# Side-chain swaps in a minibinder against a Gracilibacillus thioredoxin

The target was thiol reductase thioredoxin from Gracilibacillus.

Target sequence: MNEFGSIYYQEDLDHLIQNHTLSLLFVSQKNCSVCQSLLPLIKQVMQKYPMVKLGYIRADQFPSIAGIYSIFTAPAVLFFVEGKEYFRDVRFVPIQAFSEKVNKIYSHFY

Starting binder sequence: SDLFGVDEEGLSPEEREAVRRLARKFRAMLRRRARRRMRENPGMSEEEAIRRLRRLYAAYIRASMRQVVREVRAAQ

Predicted complex (target, then binder):
């Protein structure tokens, strides 16, 4: 079962992104009800894509993330392909459109 | 139209427009997701698929509607 692993340090974030073909980063924030309600729905979508490595960040617990990845709002979902950011969705993530983008990329690799 | 339980009374014109725009996006999302579910489960009607998805997404939609109103108010 593919699970979101919490990331607190830059080297673990770099490992997630650089050492896996496909990875997804979920960026949350303290006291974010939209983040809290969205996360389980994204988890459900990602069950279909077990080869995508999953990382979870609380931006209040990893403050430098905002500057490094230009993340200025939460929730943010960033999808990486072979070490490069391919797309992101922020705030009111359109779950079906998100799912379609993931499926298209995943089908290319698997 | 369906605004997922948001009461438009007490909303400014700008807040009402933002809620309506977001509701349209959520309705489109639900319909597209429902059609996916129907292809994966041939015996399921669109009406049933939408009903189940509305329940599944209720907390997310509700939180998002409240947040968009807060964002409009903060910008004024």
């Amino acid at each position: 079962m593919n699970e979101f692993g919490s990331i607190y340090y830059q080297e673990d974030l770099d490992h997630l992104i650089q050492n896996h073909t496909l990875s997804l980063l979920f960026v949350s924030q303290k006291n974010c009800s939209v983040c809290q309600s969205l996360l389980p729905l994204i988890k459900q979508v990602m069950q279909k894509y077990p080869m995508v490595k999953l990382g979870y960040i609380r931006a209040d617990q990893f403050p430098s993330i905002a500057g490094i990845y230009s993340i200025f709002t939460a929730p943010a979902v960033l999808f990486f392909v072979e070490g490069k950011e391919y797309f992101r969705d922020v705030r009111f993530v359109p779950i079906q459109a998100f799912s379609e983008k993931v499926n298209k990329i995943y089908s290319h690799f698997y | 139209s369906d605004l997922f339980g948001v009461d438009e009374e007490g909303l400014s014109p700008e807040e009402r427009e933002a809620v309506r725009r977001l509701a349209r996006k959520f309705r489109a999302m639900l319909r597209r997701r429902a059609r996916r579910r129907m292809r994966e489960n041939p015996g399921m009607s669109e009406e049933e698929a939408i009903r189940r998805l509305r329940r599944l997404y209720a907390a997310y939609i509700r939180a998002s509607m409240r947040q968009v109103v807060r964002e409009v108010r903060a910008a004024q």

All structures and binding effects described here, however plausible, were computed rather than measured.

## 1. R36E

The R36E variant outperformed the starting binder in silico and became the working design. Arg36, in the binder's first helix, had sat near the target's Lys48, which is also positive. Glu36 formed a salt bridge with that lysine and a hydrogen bond to the target's Gln96, so turning repulsion into attraction probably explained the gain.

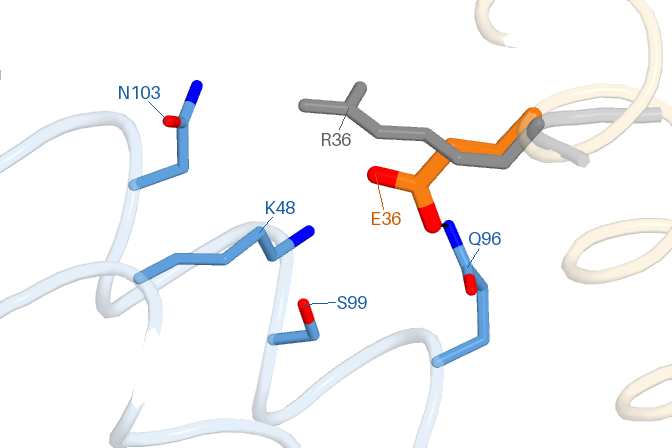
R36E near Lys48 and Gln96, with the old side chain in gray, the new one in orange and target residues in blue. These views use one predicted model apiece and draw its polar contacts as dashes; only those that persist from model to model count as bonds in the text.

## 2. L56F

Predicted binding was far weaker with L56F, and the swap was dropped. Leu56, in the second helix, had rested against the target's Leu41. The variant yielded no reliable bound structure, so there were no new contacts to explain the loss.

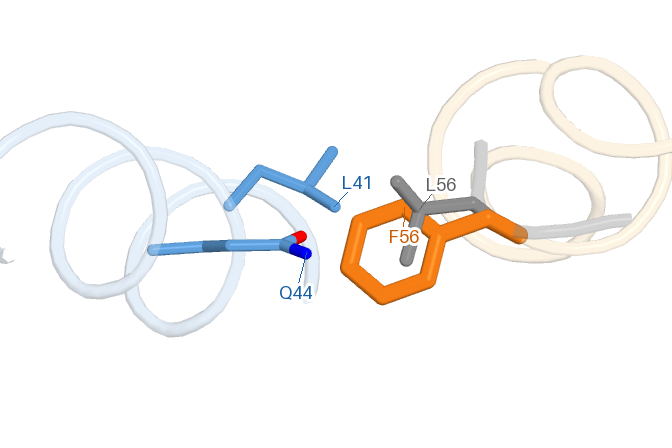
L56F beside target Leu41 and Gln44, with the variant overlaid on the earlier design's pose.

## 3. R33E

R33E made predicted binding much stronger and joined R36E in the working design. Arg33, in the first helix, had lain against the target's Gln96 and close to the like-charged Lys48. Glu33 kept the Gln96 contact and hydrogen-bonded to the backbone of Ile95 and Gln96. These residues begin a target helix, where free backbone NH groups would suit a carboxylate.

The binder's first helix also shifted its contacts. Lys25, Phe26 and Met29 replaced Leu22 against the target's Phe92, while Met29 left Ile95 and Arg32 left Gln96.

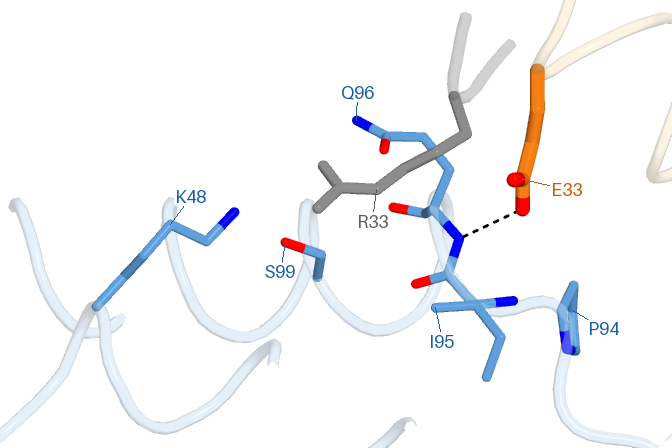
R33E with target Lys48, Pro94, Ile95 and Gln96.

## 4. F4A

The F4A variant underperformed in silico and was set aside. Position 4 lay in a binder loop, and neither side chain touched the target consistently. The interface offered no explanation, though the ring may have supported the binder's own fold.

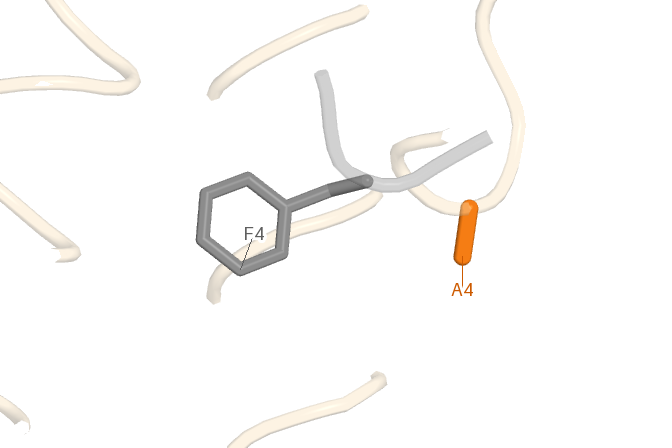
F4A, with the old binder overlaid on the new pose and no target residue near enough to draw.

## 5. R32Y

R32Y left predicted binding essentially unchanged and was not adopted. Arg32, in the first helix, had formed a salt bridge with the target's Glu100. Tyr32 instead hydrogen-bonded to Glu100 and lay against it and Gln96, with no evident net benefit.

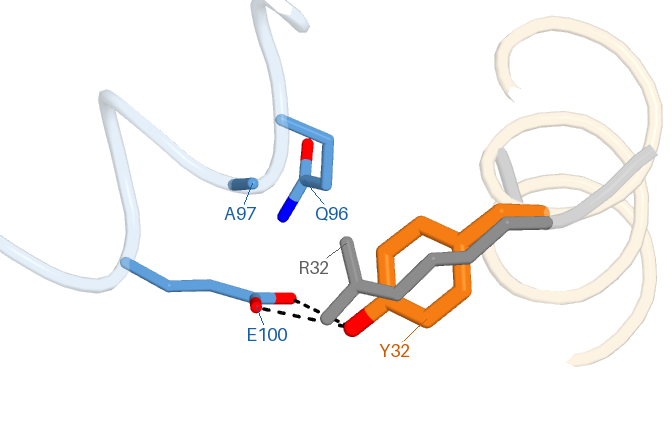
R32Y beside target Gln96, Ala97 and Glu100.

## 6. Y60F

With Y60F, the binder fell far below the working design in silico, so Tyr60 stayed. This second-helix tyrosine had nestled among the target's Val34, Ser37, Leu38 and Leu41 and hydrogen-bonded to the backbone of Arg91 and Val93. The variant could not be placed on the target with confidence. Since phenylalanine lacks only the hydroxyl, those hydrogen bonds probably helped anchor the binder.

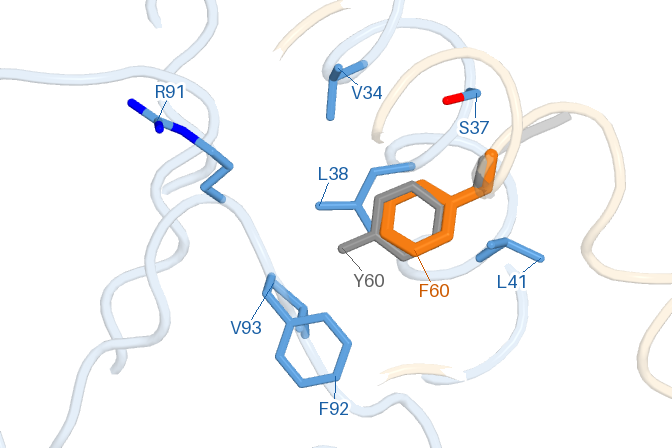
Y60F among target Val34, Leu38, Leu41, Arg91 and Val93, overlaid on the earlier design's pose.

## 7. E71Q

E71Q greatly weakened predicted binding and was discarded. Glu71, late in the second helix, had formed a salt bridge with the target's Arg91, whereas Gln71 only grazed Arg91 and Thr73. The binder's Tyr60 also lost its Ser37 contact and its hydrogen bond to the Arg91 backbone. Glutamine is similar in size to glutamate, which pointed to the negative charge as the important feature.

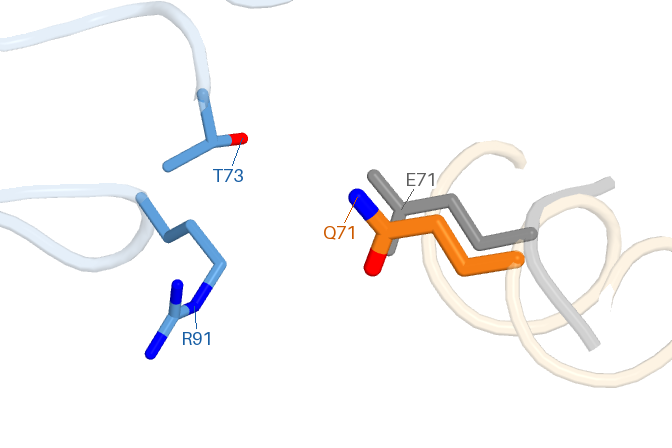
E71Q near target Thr73 and Arg91.

## 8. R32M

The R32M variant performed on a par with the working design in silico, and Arg32 was retained. Met32 gave up the salt bridge to the target's Glu100 and made no lasting contact in its place. That bridge therefore seemed to contribute little.

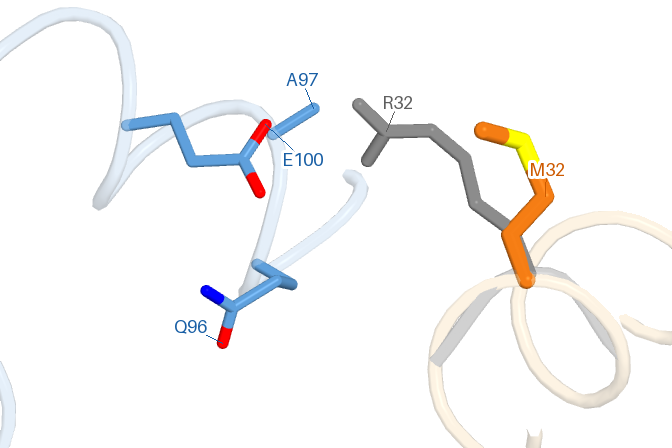
R32M near target Gln96, Ala97 and Glu100.

## 9. K25A

Predicted binding was much weaker after K25A, which was not kept. Like Lys25, Ala25 in the first helix touched the target's Phe92, and the binder's Leu22 returned to that ring. However, Glu33 lost its hydrogen bonds to the target backbone at Ile95 and Gln96, as did Tyr60 at Arg91. Lysine's long hydrocarbon stem may have held the helix in a position that allowed those bonds.

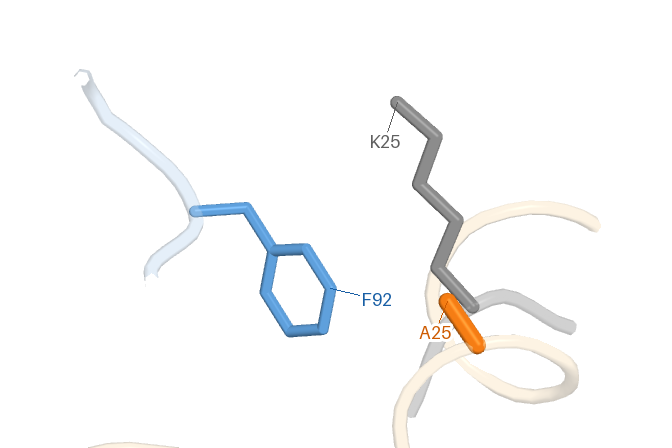
K25A beside target Phe92.

## 10. Y60I

Y60I underperformed by a wide margin in silico and was rejected. As with phenylalanine, no dependable bound structure emerged. Isoleucine has neither the ring that lay against the target's Val34, Leu38 and Leu41 nor the hydroxyl that reached the Arg91 and Val93 backbone. Hydrophobicity alone appeared insufficient here.

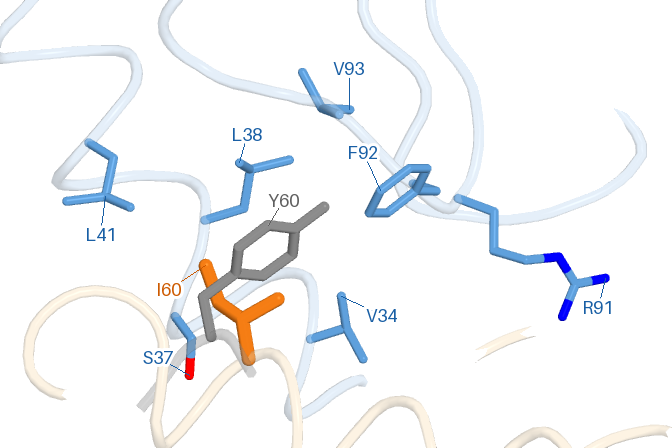
Y60I among target Val34, Ser37, Leu38, Leu41, Arg91 and Val93.

## 11. S64M

S64M made no appreciable difference to predicted binding, and the working design kept its serine. Ser64, in the second helix, had only brushed the target's Val34, while Met64 lay against Val34, Arg91 and Phe92. There was apparently room for a larger side chain, but the extra contact brought no advantage.

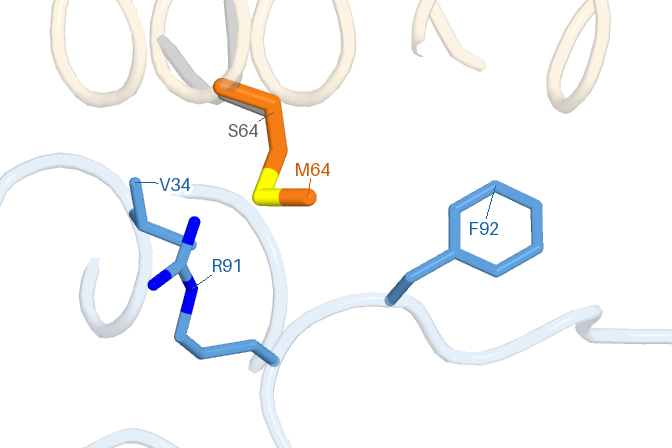
S64M with target Val34, Arg91 and Phe92.

## 12. E33P

The E33P variant had far weaker predicted binding and was abandoned. Pro33 still touched the target's Gln96 but could not reproduce glutamate's hydrogen bonds to the Ile95 and Gln96 backbone. The binder's Lys25, Phe26 and Met29 left the target's Phe92, which met Leu22 and Ser64 instead, and Tyr60 gained contact with Ile95. The missing bonds were a likely cause, and proline may also have strained the helix.

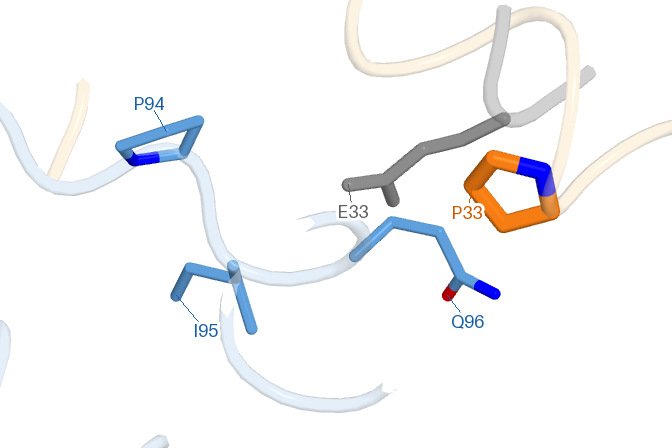
E33P beside target Pro94, Ile95 and Gln96.

## 13. A63M

A63M caused a large drop in predicted binding, so alanine remained. Both side chains at this second-helix position lay against the target's Ser33 and Val34, but with methionine the binder's Glu33 lost its hydrogen bond to the Ile95 backbone. The added bulk may have disturbed a close fit while reaching no new partner.

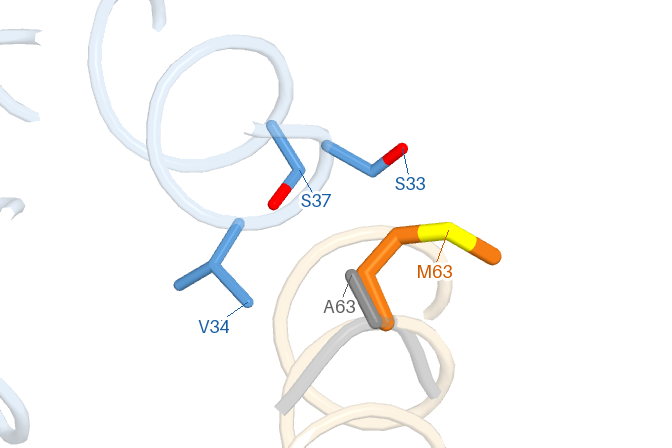
A63M against target Ser33, Val34 and Ser37.

## 14. E33Y

Predicted binding was much weaker for E33Y, and Glu33 was retained. Tyr33 lay against the target's Ile95 and Gln96 without hydrogen-bonding to their backbone. The first helix reverted to its earlier contacts: Leu22 replaced Lys25, Phe26 and Met29 on the target's Phe92, Met29 met Ile95, and Arg32 met Gln96. Together with the arginine and proline results, this suggested that the carboxylate's backbone bonds set how the helix sat.

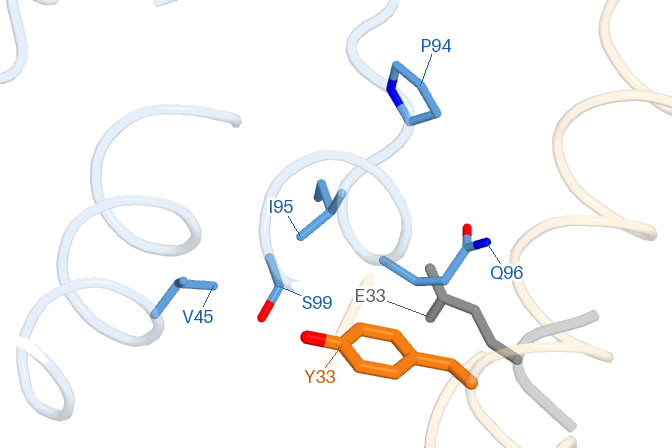
E33Y with target Val45, Pro94, Ile95 and Gln96.

## 15. F26L

F26L heavily underperformed the working design in silico and went no further. Leu26, in the first helix, preserved the contact with the target's Phe92, which the binder's Leu22 and Tyr60 now also touched. Yet Glu33 lost its hydrogen bond to the Ile95 backbone, and Tyr60 its bond to the Arg91 backbone. The larger aromatic side chain probably seated Phe92 in a way that favored these bonds.

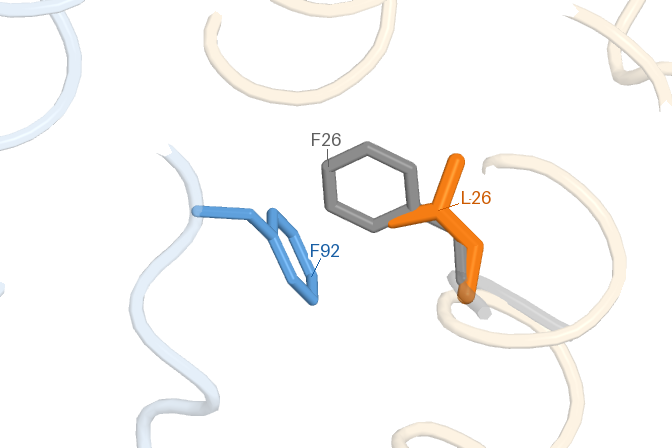
F26L beside target Phe92.

## 16. R32N

Predicted binding held about level with R32N, and the swap was not taken up. Asn32 lost the salt bridge to the target's Glu100 and had no stable target partner. Charged, aromatic, hydrophobic and small polar residues had now all performed alike here, marking the position as tolerant.

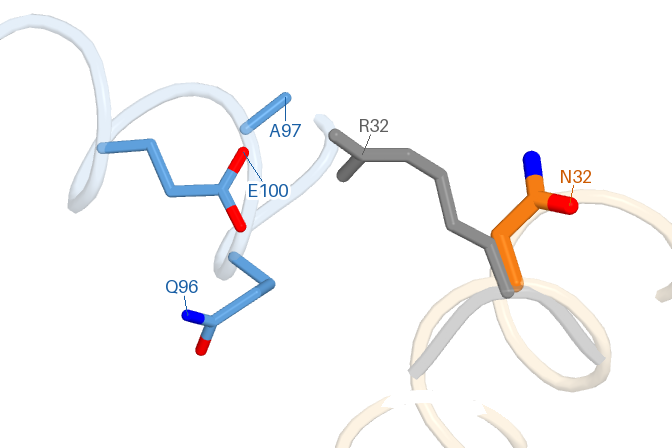
R32N near target Gln96, Ala97 and Glu100.

## 17. L56F

L56F, now made in a binder carrying Glu33, gave stronger predicted binding and entered the working design. Leu56 had touched the target's Leu41, and the larger Phe56 reached both Leu41 and Ile95. The binder's neighboring Tyr57 also gained a hydrogen bond to the Ile95 backbone.

The same swap had been very unfavorable in variant 2, which differed only in having Arg33. The arrangement adopted with Glu33 may have let the ring fit this hydrophobic patch.

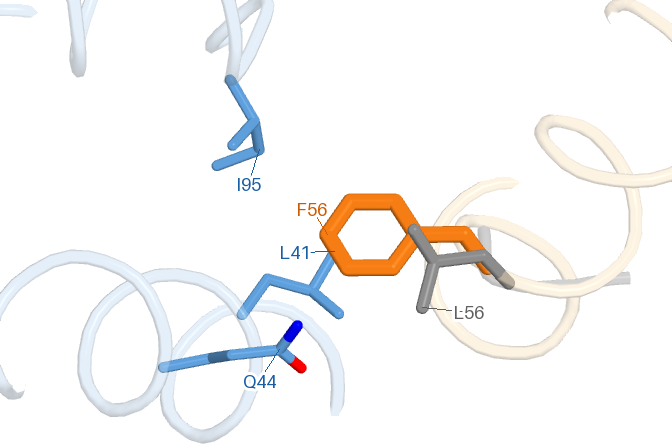
L56F with target Leu41, Gln44 and Ile95.

## 18. A63G

The A63G variant underperformed in silico and was not carried forward. Gly63 lost alanine's side-chain contact with the target's Ser33 and Val34. Its backbone hydrogen-bonded to Ser33, as did the binder's Gln67, but these bonds apparently did not compensate. Glycine also tends to destabilize helices, and with the methionine result this suggested that a methyl group was about the right size.

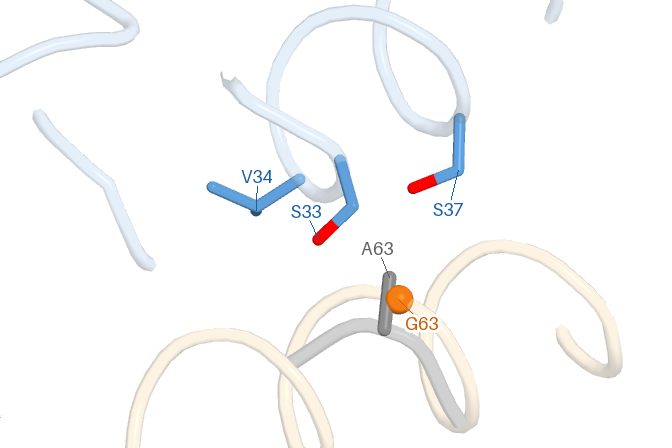
A63G beside target Ser33, Val34 and Ser37.

## 19. E71Y

E71Y left predicted binding far weaker, and the working design stood. Tyr71 traded the salt bridge with the target's Arg91 for contact with Thr73 and Arg91 and a hydrogen bond to the Ala74 backbone. Among the binder's other residues, Gln67 also bonded to that backbone, Leu22 met Phe92, and Glu36 moved away from the like-charged Glu100. However, Phe56 lost contact with Ile95, and Glu33 lost its bond to that residue's backbone. As with glutamine, a neutral side chain seemed unable to replace the charge pair.

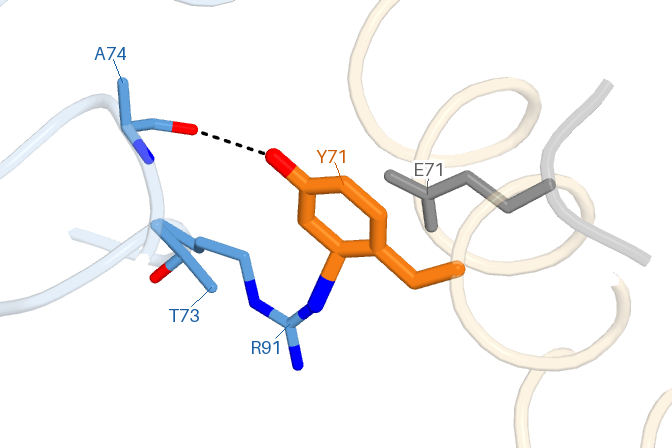
E71Y with target Thr73, Ala74 and Arg91.

## The final design and the target's preferences

The best design combined R36E, R33E and L56F, and far outperformed the starting binder in silico, with a confidently modelled interface.

Final binder sequence: SDLFGVDEEGLSPEEREAVRRLARKFRAMLRREARERMRENPGMSEEEAIRRLRRFYAAYIRASMRQVVREVRAAQ

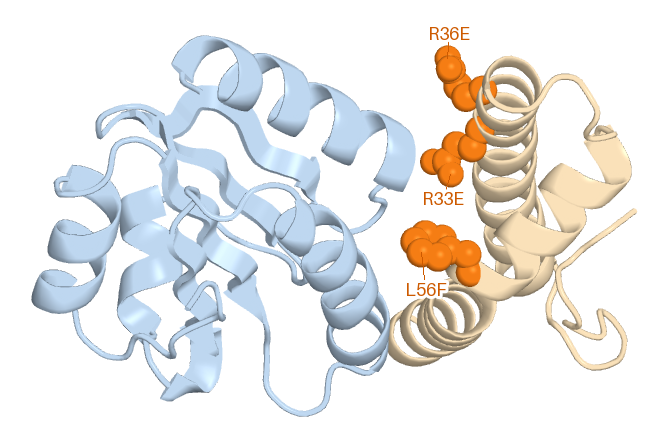
The final complex, with the target in pale blue, the binder in pale orange and side chains that differ from the start as orange spheres.

The predictions favored a hydrophobic interface held in place by well-positioned polar groups. In the binder's second helix, these were Tyr60, with its ring against the target's Val34, Leu38 and Leu41 and its hydroxyl at the Arg91 and Val93 backbone, and a negative Glu71 opposite Arg91. Small Ala63 suited the target's Ser33 and Val34. Phe56 joined Tyr57 over Leu41 and Ile95, but was favored only with Glu33 present.

In the first helix, the predictions favored Glu33 against the target's Ile95 and Gln96 backbone, with long Lys25 and aromatic Phe26 alongside Met29 at Phe92. Glutamate was preferred to arginine at position 36, although its Lys48 salt bridge did not persist and it ended up near the target's Glu100. Positions 32 and 64 tolerated the swaps tried.

The computed results argued against arginine near the target's Lys48, neutralizing binder position 71, removing the Tyr60 hydroxyl, shrinking residues 25 or 26, resizing Ala63, or trimming Phe4 despite its distance from the target. Added contacts were a poor guide when they came at the expense of the hydrogen bonds from Glu33 and Tyr60 to the target's backbone.